# Fitting a minibinder to a tetracycline repressor-like domain

How does a small protein cover a surface of leucines, valines and methionines while accommodating the charged side chains among them? That is the problem posed by this largely helical site on a *Streptomyces* tetracycline repressor-like C-terminal domain-containing protein. All structures and binding effects here are computed, and none has been tested experimentally.

Target sequence: MAELMRQWQERIADGIRTLRARELIPASVDVDRSAAALLAGVQGGVSIMMSTGSSAHLKAALDTGIEQLRSAKAVAERS

Starting binder: NEEEELEELAKKYPLIRAYFELKKLALEQVEQFSKKNGDDKKAKKMKKAIKDIFKEKIPELKELFND

Computed backbone of the complex, before any changes:
């Protein structure tokens, strides 16, 4: 389980790292921290959905993760 | 075909690939929950919600790679 979570986080980080490498988000973005937060949010959102029947937490995690990347992209475009 | 479009996008956009794999992980967790609890109807609803939520995000993910 720990190795699988690390692999999932690495794959998310690779995706975000591609944005940074293409200069679509600032070089200062902490890719590993952003990936960890997104993974944790998805895992927590699924867990809450299984306990409560509500998908709202999963949606919020994905919405927030994408909005943070969109905001970072807007900063990069101004620079 | 929607699944084929997602696979092509995943090849082109590594972040879309990561989201596709997160969707797959979420679906697998619900499937394991269903097997343990025997609640196929609840599991079916949760899987549909997961698929709909992730599908909604694909255009937003593509937009991150546009100028």
């Amino acid at each position: 389980m720990a190795e699988l979570m690390r692999q999932w986080q690495e794959r998310i980080a690779d995706g975000i790292r591609t944005l940074r490498a293409r200069e679509l988000i600032p070089a200062s973005v902490d890719v590993d921290r952003s990936a960890a937060a997104l993974l944790a949010g998805v895992q927590g959102g699924v867990s809450i959905m299984m306990s409560t029947g509500s998908s709202a937490h999963l949606k919020a995690a994905l919405d927030t993760g994408i909005e943070q990347l969109r905001s970072a992209k807007a900063v990069a475009e101004r620079s | 075909n929607e699944e084929e479009e997602l696979e092509e996008l995943a090849k082109k956009y590594p972040l879309i690939r990561a989201y596709f794999e997160l969707k797959k992980l979420a679906l697998e967790q619900v499937e394991q929950f269903s097997k343990k609890n025997g609640d196929d109807k609840k599991a079916k609803k949760m899987k549909k919600a997961i698929k709909d939520i992730f599908k909604e995000k694909i255009p937003e993910l593509k937009e991150l790679f546009n100028d």

The 67-residue binder meets the target mainly through its helices 2 and 3. Each trial edits the incumbent, the best design so far, and is judged against it.

## The contact helices

Is E21V a predicted gain, loss or wash? A wash. In helix 2, valine gives up glutamate's salt bridge to target R11, still packs against W8 and R11, and reaches I12. Nonpolar contact may offset the lost charge pair.

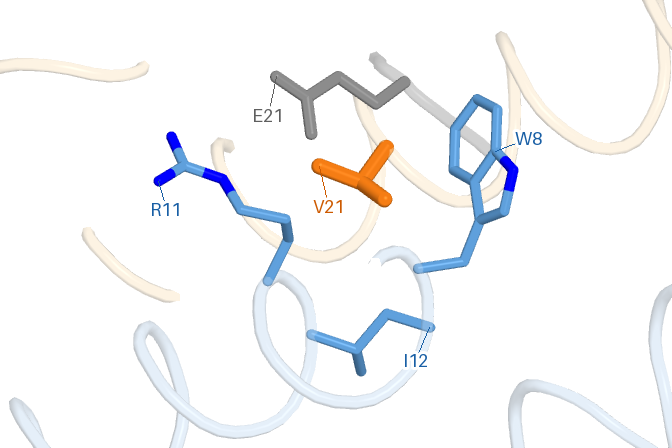
E21V beside target W8, R11 and I12, with the old side chain gray, the new one orange and target residues blue. Dashes in these pictures mark polar contacts in a single prediction; the text goes by what most predictions agree on, which may be fewer bonds.

What is the expected binding outcome of L22A with K57R? Probably unchanged binding. Alanine in helix 2 loses target I12 and V42 but keeps L38. Arginine in helix 3 preserves the salt bridge to target D63 and packs against K59. The edits could be individually harmless or could cancel.

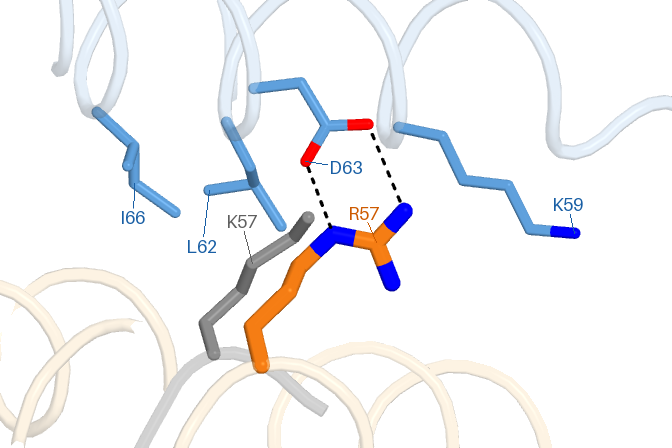
K57R among target K59, L62, D63 and I66.

## Along helix 3

Is I53L predicted to be favourable or unfavourable? Neither; it looks neutral. Both isomers rest against target L58 and K59, which apparently accept either branching pattern.

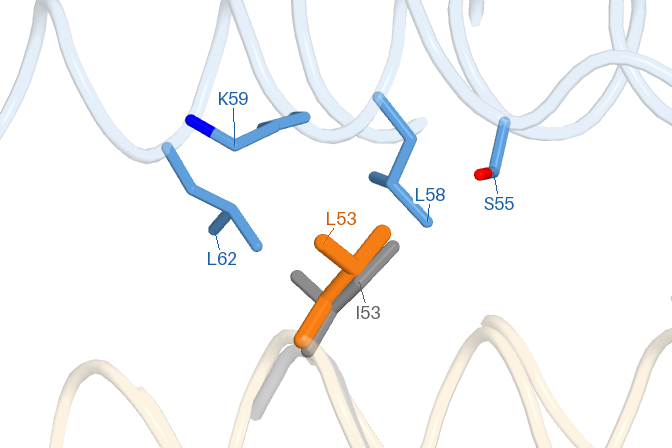
I53L near target S55, L58, K59 and L62.

Does I50A with E60R weaken or strengthen the modelled grip? The grip is essentially unchanged. Alanine only grazes target M49, where isoleucine packs. Arginine trades the salt bridge to target R70 for one to E67, perhaps compensating for the like charge now beside R70.

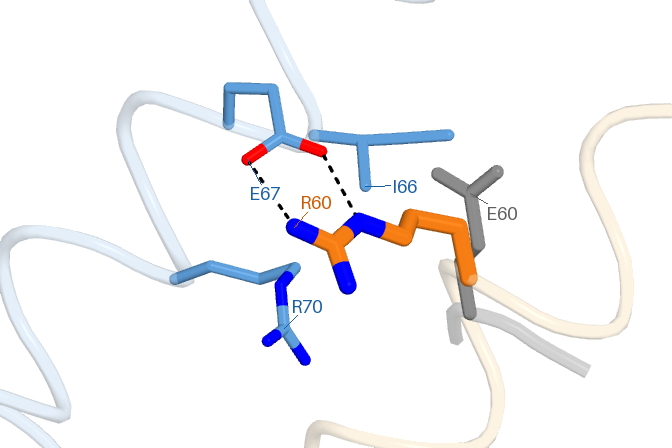
E60R with target I66, E67 and R70.

Is L64I with D67S a predicted upgrade or downgrade? Essentially a lateral move. Isoleucine exchanges target L19 and L69 for I66, keeping R70 and the backbone hydrogen bond to K73. At the binder's tail, serine loses aspartate's faint contact with target L24 and K73. The starting design remains the incumbent.

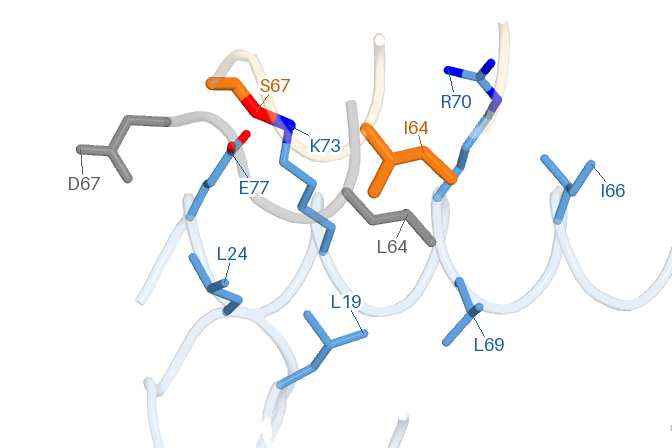
L64I and D67S with target L19, L24, I66, L69, R70 and K73.

Is I53L with L61V good or bad news for predicted binding? Good news, and both edits are carried forward. Leucine retains target L58 and K59, while the smaller valine draws back from target I66. Since I53L alone is neutral, L61V appears to matter, by itself or in combination. The contacts do not explain the gain.

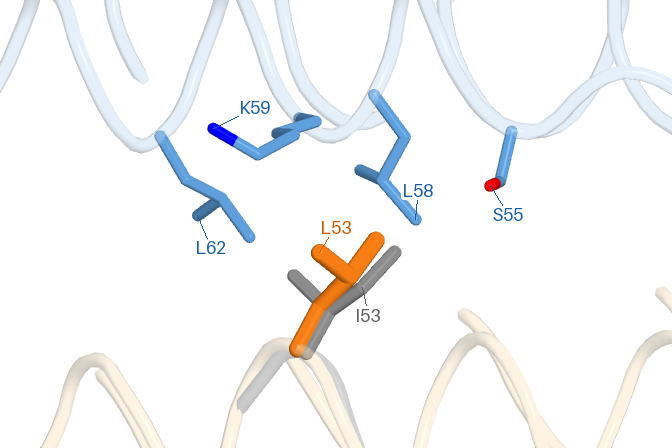
I53L with target S55, L58, K59 and L62.

## Around target W8 and M49

E21R with L25M: gain, loss or wash? A predicted loss. In helix 2, arginine replaces the salt bridge to target R11 with a like charge, while methionine keeps target W8 and swaps Q43 for L39 and V42. Because E21V tolerates losing the bridge, repulsion is a plausible cause, though neither edit is isolated.

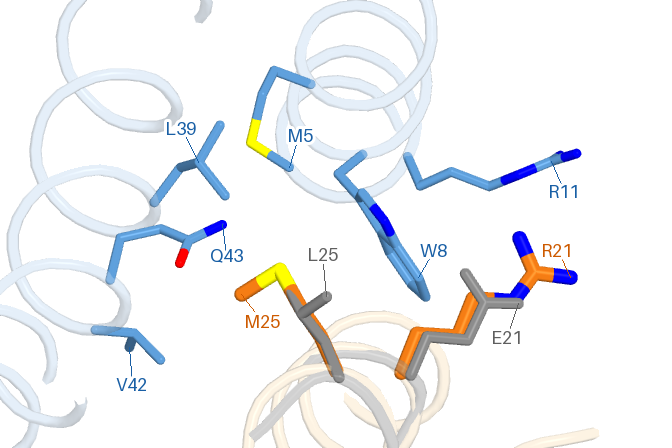
L25M and E21R with target W8, R11, L39, V42 and Q43.

What should we expect from M46Q? Probably greatly diminished binding. This helix 3 position still lies against target M49 and M50, but now offers them a polar amide, which is probably costly to strip of water. Binder Q29 also loses its hydrogen bond to target Q43.

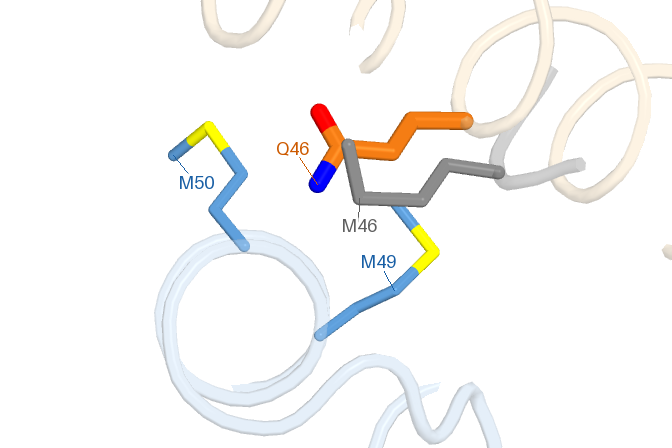
M46Q against target M49 and M50.

Does A49Q look favourable or unfavourable? Unfavourable, by prediction. Alanine in helix 3 only brushes target M49 and S55, whereas glutamine presses against M49. As with M46Q, an amide may be a poor partner for this nonpolar patch.

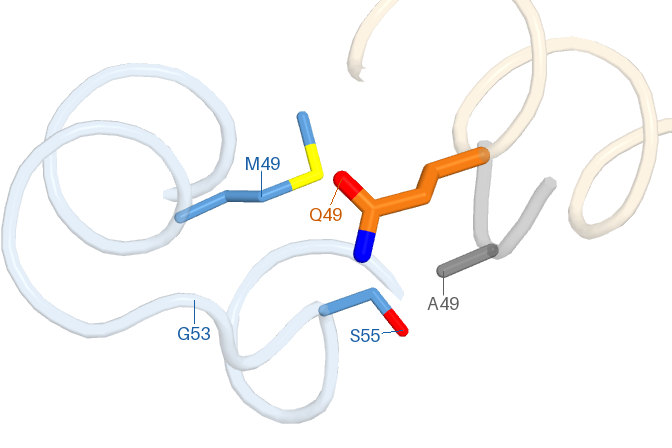
A49Q near target M49, G53 and S55.

## Helix 2 and the edge near target R22 and K73

Does L64I alone strengthen or weaken the predicted grip? It weakens it sharply. Late in helix 3, isoleucine again leaves target L19 and L69 for I66. Yet that exchange is neutral in the earlier trial, so it cannot be the whole explanation. This variant carries L53 and V61 and lacks D67S, suggesting that the cost depends on the surrounding sequence.

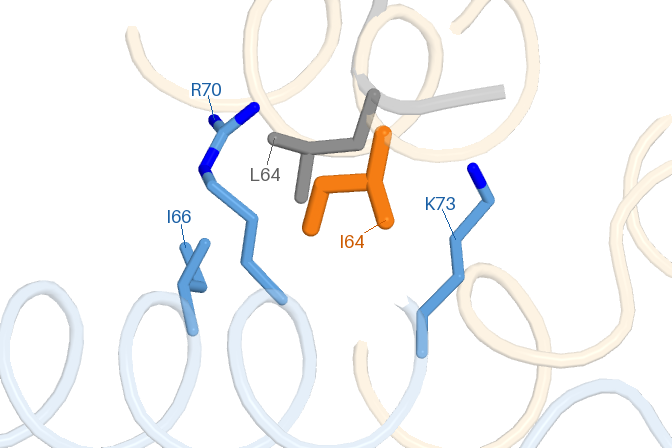
L64I beside target I66, R70 and K73, with the old binder laid onto the new pose.

Should Y13R count as an upgrade or a downgrade? A predicted downgrade. Tyrosine, in the loop before helix 2, leans on target R22, while arginine finds no lasting contact. An aromatic ring probably suits that positive side chain better than another cation does.

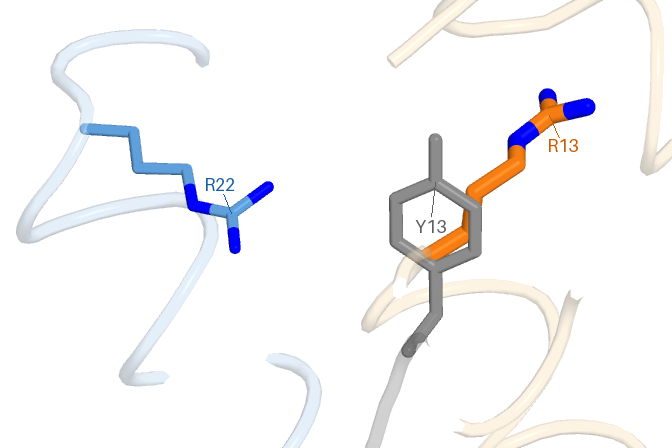
Y13R with target R22.

Is K12Q with L15S good or bad news? Bad news for predicted binding. Position 12 in helix 1 scarcely reaches target R22 either way. In helix 2, serine meets target T18 and L19 where leucine covers G15. Losing hydrophobic bulk over a glycine may hurt, but the trial cannot separate the edits.

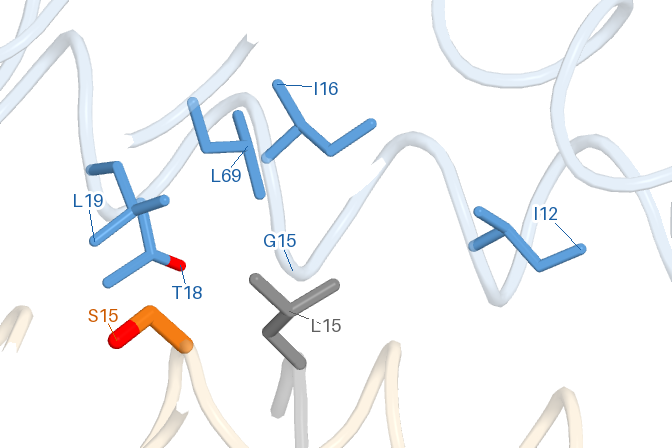
L15S among target G15, I16, T18 and L19.

For E21L with Q29N, is the prediction a gain, loss or wash? A large loss. In helix 2, leucine forfeits the salt bridge and only skims target W8, R11 and G15. Asparagine keeps the hydrogen bond to target Q43 and contact with V46. Elsewhere, binder E60 loses its bridge to target R70. Neutral variants also lose one or the other bridge, so the size of the drop is unexplained.

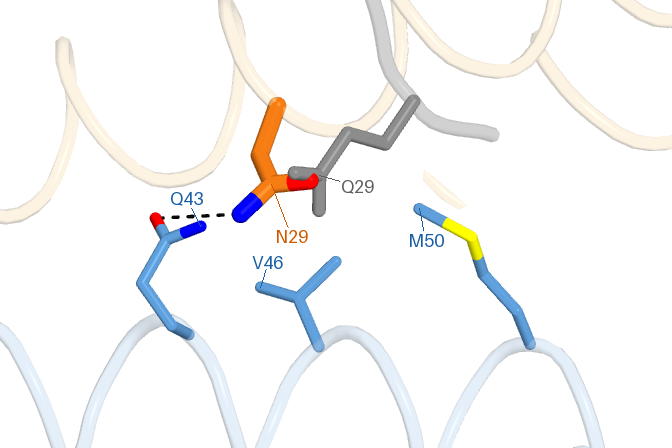
Q29N with target Q43, V46 and M50.

What binding outcome is expected for A26S with F65S? Probably much weaker binding. Position 26 in helix 2 remains in marginal contact around target V46, while serine at the end of helix 3 abandons phenylalanine's packing against target L19 and R22. The binder also shifts on the target. Either new hydroxyl could be unwelcome near these nonpolar surfaces.

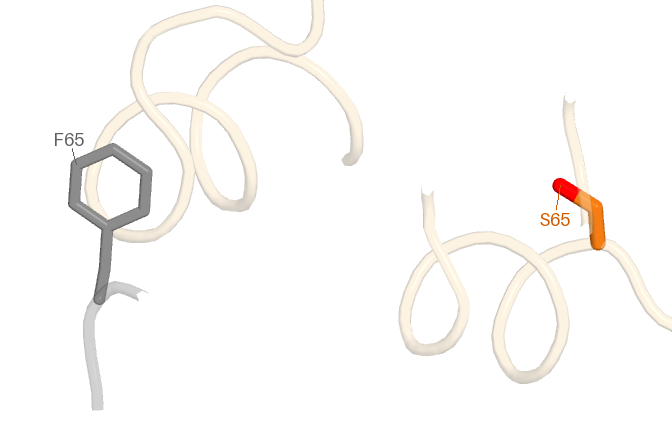
F65S with the old binder laid onto the new pose and no target residue close enough to draw.

## Beside target M50 and L19

Is F33W favourable or unfavourable for modelled binding? Favourable, and it joins the incumbent. Both rings reach from helix 2 to target M50, and the broader indole may cover it better. Binder K57 and V61 also gain contact with target I66.

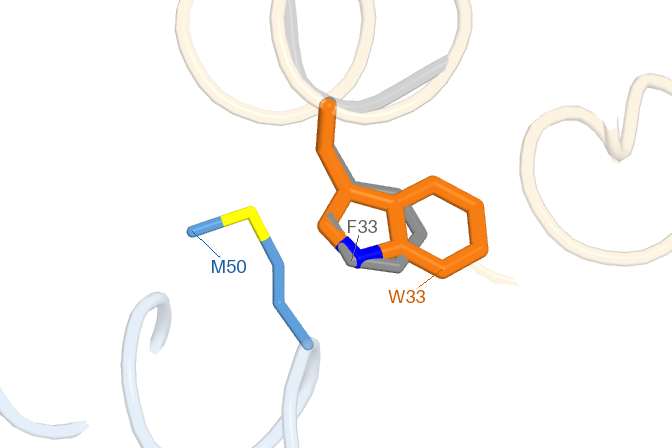
F33W against target M50.

Does V30I tighten or loosen the predicted grip? Neither, so V30 stays. Both side chains touch target M50 from helix 2, and the extra carbon finds no new partner.

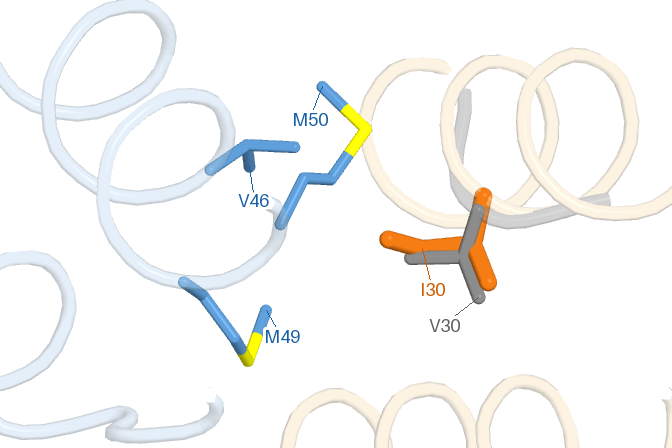
V30I near target V46, M49 and M50.

Is F65I an upgrade or a downgrade from the incumbent? A predicted upgrade, and it is kept. Phenylalanine packs against target L19, R22 and L24; isoleucine retains L19 and makes a backbone hydrogen bond to R22. A compact hydrophobe may permit that bond while preserving packing that serine cannot supply.

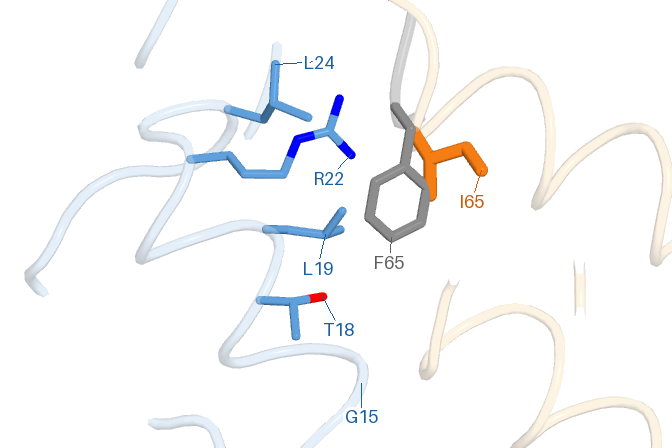
F65I among target T18, L19, R22 and L24.

## What the target wants

The best design carries F33W, I53L, L61V and F65I, and is predicted to bind far better than the start.

Final sequence: NEEEELEELAKKYPLIRAYFELKKLALEQVEQWSKKNGDDKKAKKMKKAIKDLFKEKIPEVKELIND

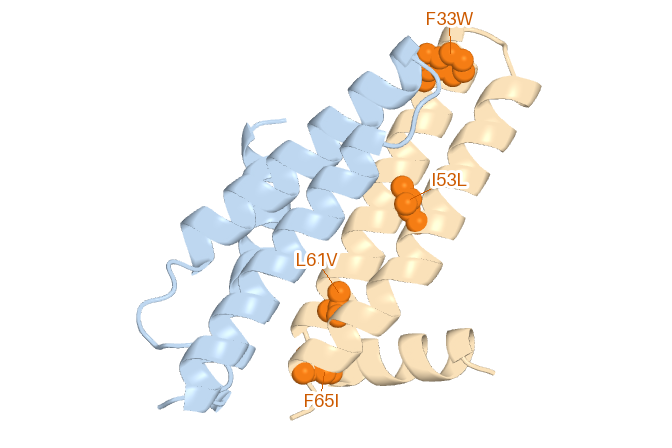
The final complex, with the target pale blue, the binder pale orange and side chains that differ from the start as orange spheres.

The predictions favour nonpolar cover for target M49 and M50, supplied by binder M46 and W33, with a small alanine at binder position 49. Farther along helix 3, they favour V61 in company with L53, leucine at 64 against target L69 and R70, and isoleucine at 65 against target L19. Binder Y13 beside target R22 seems worth keeping, as does, less certainly, binder L15 over target G15.

Around this packing, binder E21, K57 and E60 pair with target R11, D63 and R70, and binder Q29 hydrogen-bonds to target Q43. The charged positions each tolerate some substitution.

The predictions argue against glutamine at binder positions 46 or 49, arginine at 13, and isoleucine at 64 once L53 and V61 are present. On evidence from paired edits only, they also discourage E21R with L25M, E21L with Q29N, and serine at 15, 26 or 65.